Binder mutations against a Vibrionaceae Nudix hydrolase domain-containing protein

A tyrosine on a helix near the end of the chain marks this site on the target, a Nudix hydrolase domain-containing protein from Vibrionaceae. The binder is a 93-residue helical miniprotein. All structures and changes in binding described here come from computation, and none has been measured.

Target sequence: MVDKVCPLLLRKQNREILLFKHPLAGVQLVKGTVEPFDCDFFSAAKRELAEESGIELVNHTTYLGAWESGFQEQRWHFVLCECEALPEHWVFHTQDDGGHDFEFFWHEVAKDISSNAHPVFQRALEQVREFIRIGACDVKSYEALFTA

Starting binder: QSIEERLYELFRKHRNSPVFGRFLDFLDAMADLMEQRIRSSDVSDSERRRFRRAAEQFRAAIEAARNDPSDAAFEQLLAQFLYFRALRREILQ

Modelled complex:
């Protein structure tokens, strides 16, 4: 079992989600492995978000839940990240895998991802819809339990 | 606002909704993460055994609250959470 963290950004009353296009692998959600040096899932989410997207200022984080992805025995931990207004789209150059330009854009949550994406990301989007439906995005402020 | 006050707010507001169950899942995942950190840390066998027992008791309290989100189950969960948190800080500092 490998634990991954997925920092999620939602806007327009949870109608839009931030995704990116990998030039070789297609559309994805930001995700990364939880490392031993991460103090908690909130720290891991902020670190991965900064490394993959360049977003360095996150005002609030909320743990939404864990999800068995069915892909490579990965368990994904979704963390809602609340940020100030971000551009409609931008490109961020990463150093991962020899350097790539990740193109970030806002996607309608209700709309399925195109076929240019690994199927796990469509299933992840479906799980995000479930978190929204059950009100998980409305729970606030328990992340402080693990920072003091 | 203290940690206890925040936990009581969460419990009172969400004890009868799926939100409380997801919070319990978060606590269980955090316990698992901390056990992984202890396994990779240079801690004594005595400290390792203390932490494992505390994690077992914490998980038992999580499951009790999941099965019956009573005031008594919540009070036990709170006590075990605070103990587990304090022990984590003692061992990993």

Each step mutates the binder and compares it with the parent, the best design up to that point. The first parent has no reliably modelled position on the target.

Step 1. Isoleucine in place of Arg22 and arginine in place of Gln36: keep or toss, binding-wise? Result: Keep; predicted binding improves. The binder now settles, with Ile22 of its second helix against target Ile134 and Arg36 forming a salt bridge with target Asp3. Either pairing, nonpolar or charged, could be responsible. Both mutations pass into the parent.

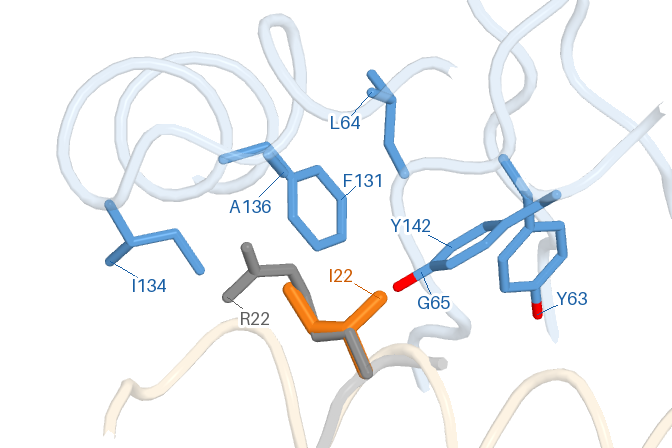
Isoleucine (orange) in place of Arg22 (gray), with target residues in blue, including Tyr63, Phe131 and Ile134. In every panel, a dashed line is a polar contact in that particular model; the discussion ignores those that don't recur across predictions.

Step 2. Is the binder worse than the parent with tyrosine in place of Arg89? Result: No, it is predicted to bind about the same. Arg89, in the fourth helix, hydrogen-bonds to the backbone of target Ala148, which tyrosine only grazes. That bond seems to matter little, and the parent stands.

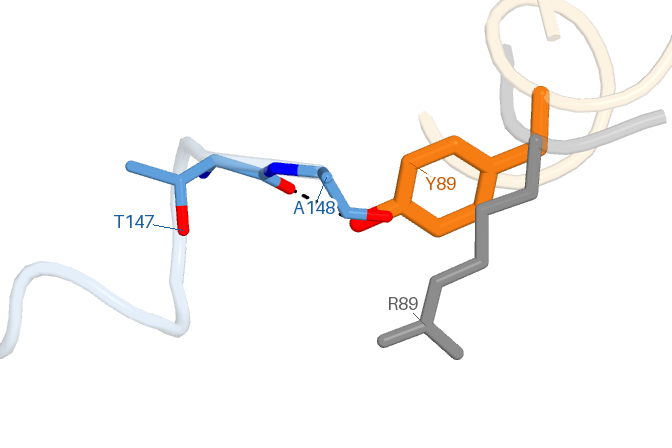
Tyrosine in place of Arg89, with target Thr147 and Ala148.

Step 3. Claim: valine in place of Ile22, arginine in place of Met30 and alanine in place of Arg89 make a better binder. Agree or disagree? Result: Disagree; predicted binding is worse. Ile22 lies against target Ile134 in the parent, Met30 against Asp40, Phe41 and Phe146, and Arg89 bonds to Ala148. The variant has no dependable placement, so blame cannot be assigned, and it is dropped.

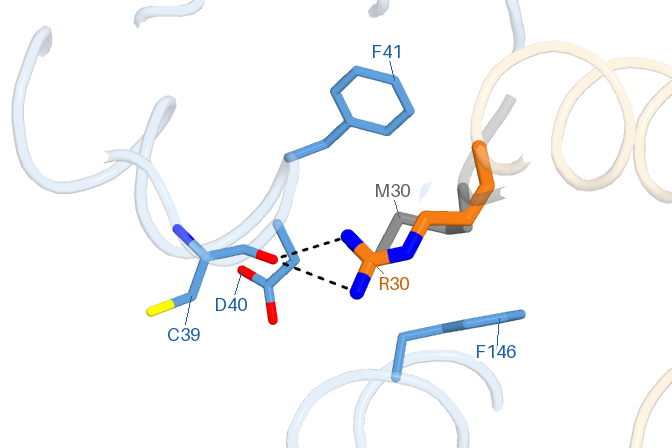
Arginine in place of Met30, with target Asp40, Phe41 and Phe146.

Step 4. Could you say whether leucine in place of Phe23 is a favourable change? Result: Yes, it is predicted to be favourable. Phe23, in the second helix, touches target Tyr142 and Leu145 and makes a backbone hydrogen bond to Tyr142. Leucine keeps only the packing on Tyr142, so the contacts do not explain the gain. Leu23 is carried forward.

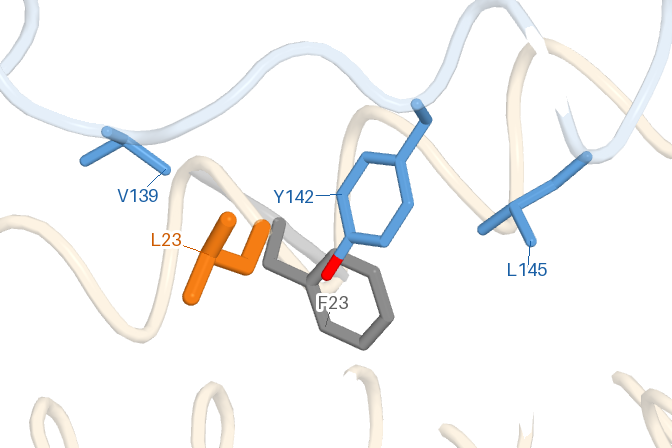
Leucine in place of Phe23, with target Val139, Tyr142 and Leu145.

Step 5. Could histidine in place of Leu33 cost the binder some grip? Result: No, the modelled grip tightens. Leu33 rests against target Asp40, whereas histidine hydrogen-bonds to the backbone of Asp38. A compact polar ring probably suits this acidic loop better. His33 joins the parent.

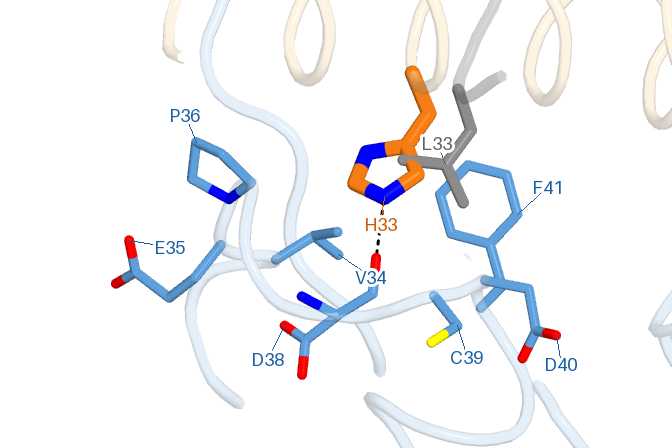
Histidine in place of Leu33, with target Val34, Asp38 and Asp40.

Step 6. Would glutamine in place of Met30 make binding weaker or stronger? Result: Weaker, by prediction. Met30 now only brushes target Phe41 and Phe146, and glutamine brushes these along with Cys39 and Asp40. Binder Leu10 also loses Phe146. An amide may be a poorer neighbour for aromatic rings, and Met30 stays.

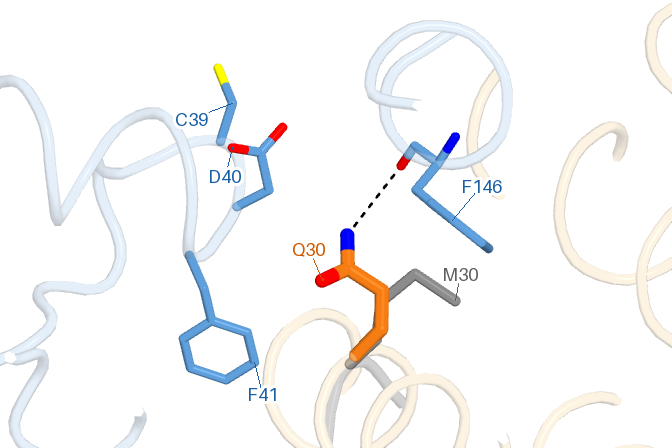
Glutamine in place of Met30, with target Cys39, Asp40, Phe41 and Phe146.

Step 7. Tryptophan in place of Phe26, isoleucine in place of Phe81 and leucine in place of Arg85: keep or toss? Result: Toss; predicted binding worsens greatly. In the parent, Phe26 nestles among target Phe41, Phe42, Tyr63 and Phe146, Phe81 meets Phe146, and Arg85 skims Leu145 and Ala148. The variant cannot be placed reliably. Disturbed aromatic packing is a plausible cause, though no mutation is isolated.

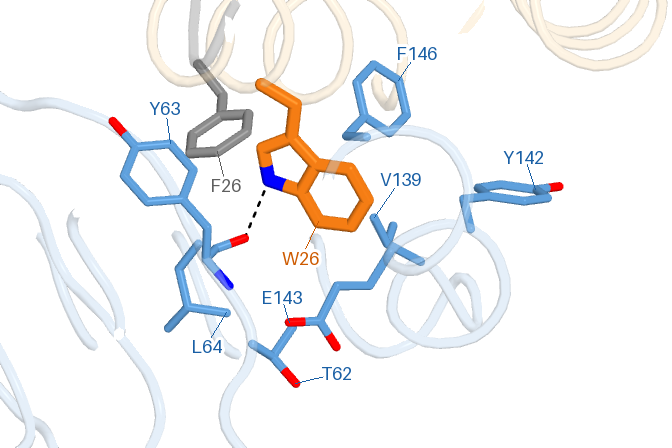
Tryptophan in place of Phe26, with target Tyr63, Val139, Tyr142 and Phe146.

Step 8. Is the binder worse with glycine in place of Ala29? Result: No, it is predicted to bind better. Alanine presses on target Phe41, while glycine only grazes Phe41, Arg75 and His77. Binder Ile22 gains Gly65 and Ile134, and Phe26 gains Tyr142, though Leu10 loses Tyr142 and Phe146. Removing the methyl may let the second helix reseat. Gly29 is retained.

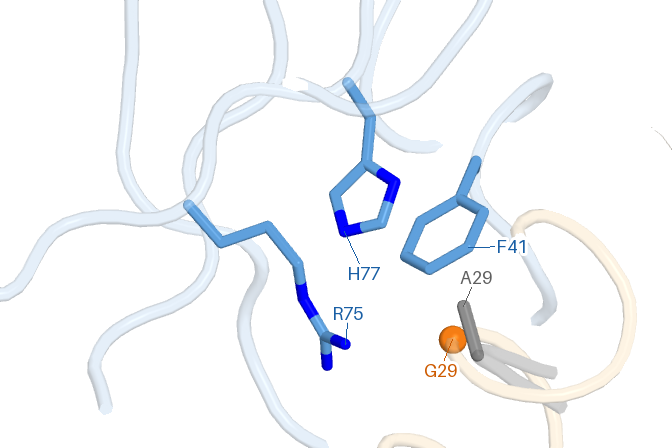
Glycine in place of Ala29, with target Phe41, Arg75 and His77.

Step 9. Claim: histidine in place of Val19, tyrosine in place of Phe26 and glycine in place of Asp42 improve on the parent. Agree or disagree? Result: Agree, predicted binding is better. Valine scarcely reaches the target, whereas His19 hydrogen-bonds to the backbone of Ile134, Gly135 and Ala136. Tyr26 keeps target Phe41 and Tyr63, trading Phe42, Tyr142 and Phe146 for Val139. Binder position 42, in a loop, makes no lasting contact either way. The histidine bonds are a tempting but unproven explanation, and all three mutations go forward.

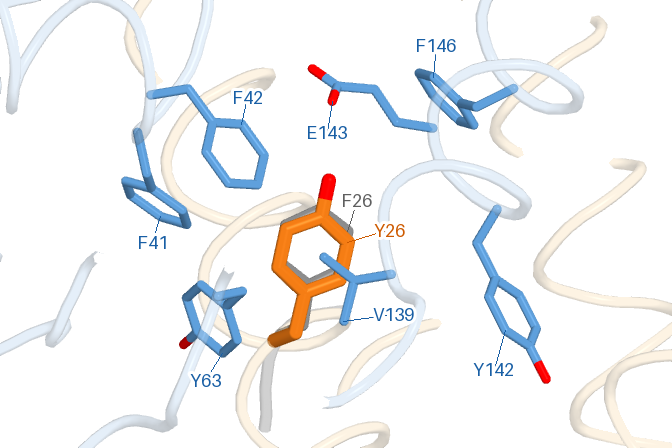
Tyrosine in place of Phe26, with target Phe41, Tyr63 and Val139.

Step 10. Is valine in place of Leu10 a favourable change? Result: No, it is predicted to be very unfavourable. From the first helix, leucine covers target Ser141, Tyr142 and Leu145, with a backbone hydrogen bond to Tyr142. Valine keeps only the Tyr142 packing, and binder Leu7 and Phe11 lose that tyrosine. Valine is probably too short, and Leu10 stays.

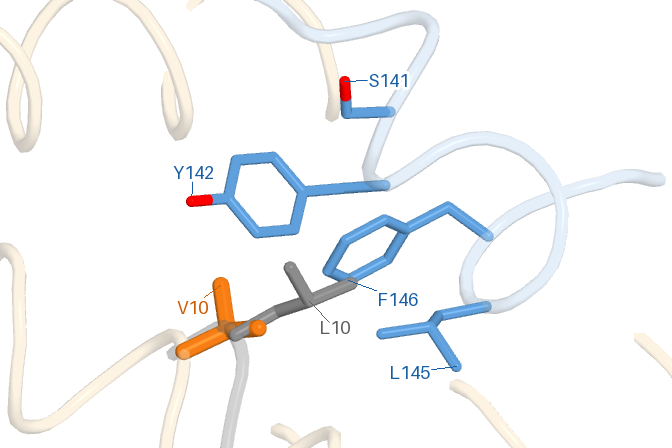
Valine in place of Leu10, with target Ser141, Tyr142 and Leu145.

Step 11. Could tryptophan in place of Phe11 and leucine in place of Arg37 cost some grip? Result: Yes, the modelled grip loosens. Phe11 lies on target Tyr142, but tryptophan finds no stable partner. Arg37 hydrogen-bonds to the backbone of target Pro36, which a leucine side chain cannot do. Either loss might matter, and neither mutation is kept.

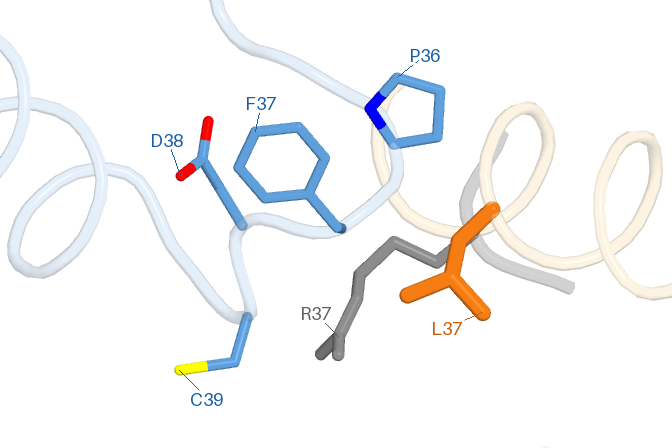
Leucine in place of Arg37, with target Pro36, Phe37 and Asp38.

Step 12. Would asparagine in place of Met30 give weaker or stronger binding? Result: Much weaker, by prediction. Methionine sits on target Phe146, and asparagine touches both Phe146 and Phe41, but binder Leu10 and Phe11 lose their backbone bonds to Tyr142. As with glutamine, polarity seems unwelcome here. The parent is unchanged.

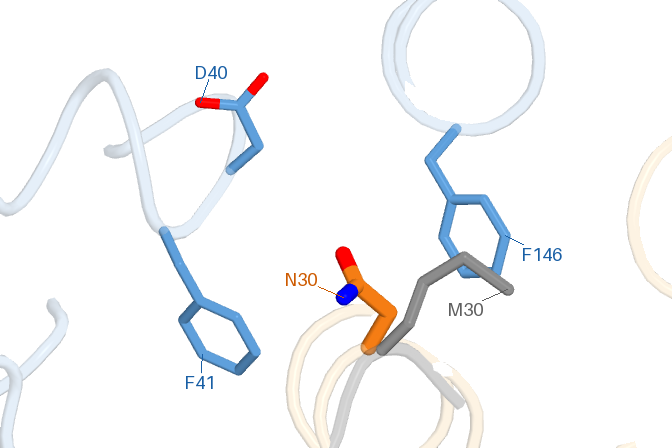
Asparagine in place of Met30, with target Asp40, Phe41 and Phe146.

Step 13. Isoleucine in place of Tyr26 and leucine in place of Arg88: keep or toss? Result: Toss; predicted binding falls sharply. Tyr26 fits against target Phe41, Tyr63 and Val139, and Arg88 lies along Phe146. With both replaced, no trustworthy arrangement emerges. Losing the ring, the long arginine or both may be responsible.

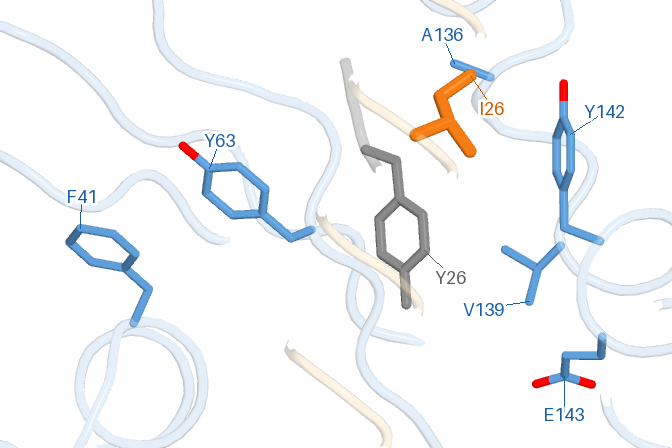
Isoleucine in place of Tyr26, with target Phe41, Tyr63 and Val139.

Step 14. Is the binder worse with lysine in place of His14, isoleucine in place of Leu23 and histidine in place of Arg85? Result: Yes, it is predicted to bind far worse. Lys14 loses histidine's hydrogen bond to target Tyr142, while Ile23 still touches that ring. His85 gives up arginine's bonds to the backbone of target Leu145, Phe146 and Ala148. The effects cannot be separated, and all are discarded.

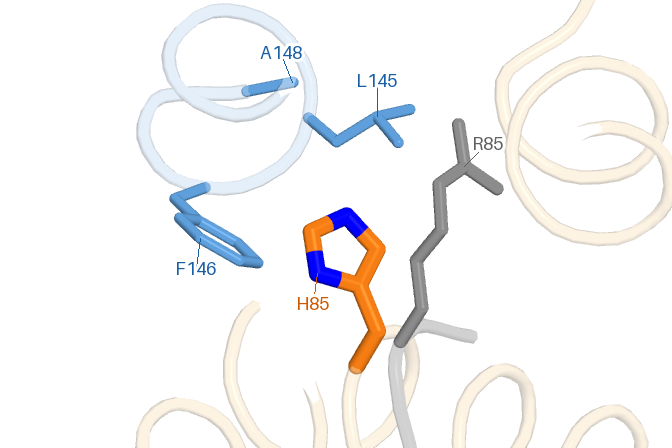
Histidine in place of Arg85, with target Leu145, Phe146 and Ala148.

Step 15. Claim: asparagine in place of Leu23 makes a better binder. Agree or disagree? Result: Disagree; predicted binding is far worse. Both side chains meet target Tyr142, but binder Leu7 loses its contact there and Phe11 its backbone bond. Since leucine also beats phenylalanine, both size and nonpolar character probably count. Leu23 remains.

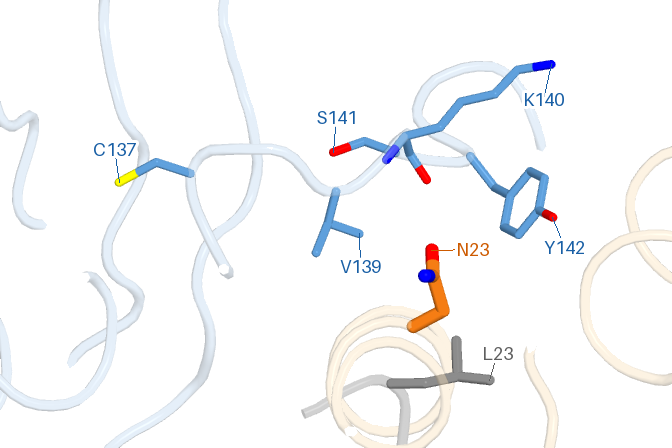
Asparagine in place of Leu23, with target Val139, Ser141 and Tyr142.

Step 16. Would glutamate in place of Leu27 be favourable? Result: No, it is predicted to be strongly unfavourable. Leucine only skims target Tyr142, and glutamate holds no contact. Yet the binder shifts, and its Leu7 and Leu10 lose interactions with Tyr142. Leu27 may support the binder's own helix packing, which a charge could upset. The mutation is dropped.

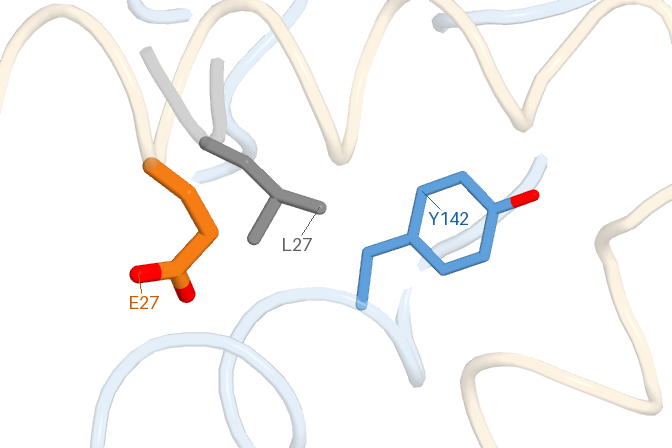
Glutamate in place of Leu27, with target Tyr142.

Step 17. Could arginine in place of His33 cost some grip? Result: Yes, the modelled grip loosens greatly. Histidine lies against target Val34 and bonds to the Asp38 backbone, while the arginine variant finds no convincing position. Despite the acidic surroundings, fit apparently matters more than positive charge. His33 stays.

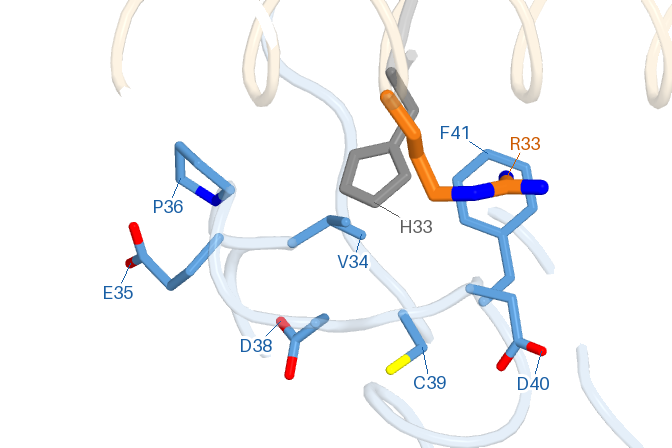
Arginine in place of His33, laid onto the earlier design's pose, with target Val34, Asp38 and Asp40.

The best design is the one made in step 9, with a confidently modelled interface and far better predicted binding than the start. It carries His19, Ile22, Leu23, Tyr26, Gly29, His33, Arg36 and Gly42.

Final binder: QSIEERLYELFRKHRNSPHFGILLDYLDGMADHMERRIRSSGVSDSERRRFRRAAEQFRAAIEAARNDPSDAAFEQLLAQFLYFRALRREILQ

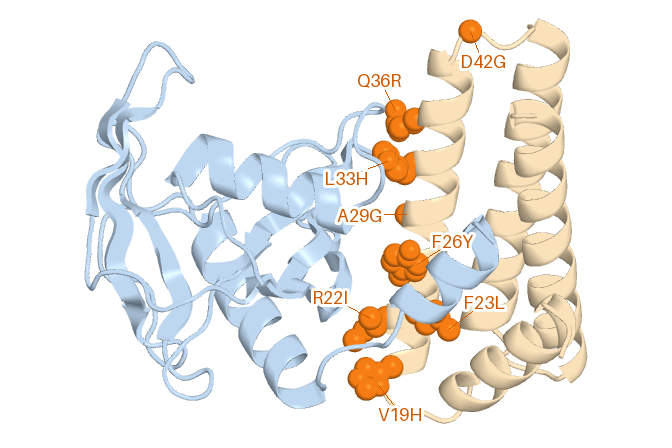
The final complex, with the target pale blue, the binder pale orange and side chains that differ from the start as orange spheres.

The predictions favour a binder that surrounds target Tyr142 and Phe146. Leucines at binder positions 10 and 23 suit the tyrosine, joined by Leu7, Phe11 and His14, with Leu27 nearby. Met30, Phe81, Phe84 and Arg88 cover Phe146. Binder Ile22 and Tyr26 supply nonpolar and aromatic surface beside target Tyr63, while His19 and Arg85 donate hydrogen bonds to target backbone, although these four are only changed in combinations. Position 29 does better with glycine than alanine, and position 33 with a histidine that reaches the target's acidic loop.

The predictions argue against shortening Leu10, putting an amide at position 23 or 30, placing glutamate at 27, or swapping His33 for arginine.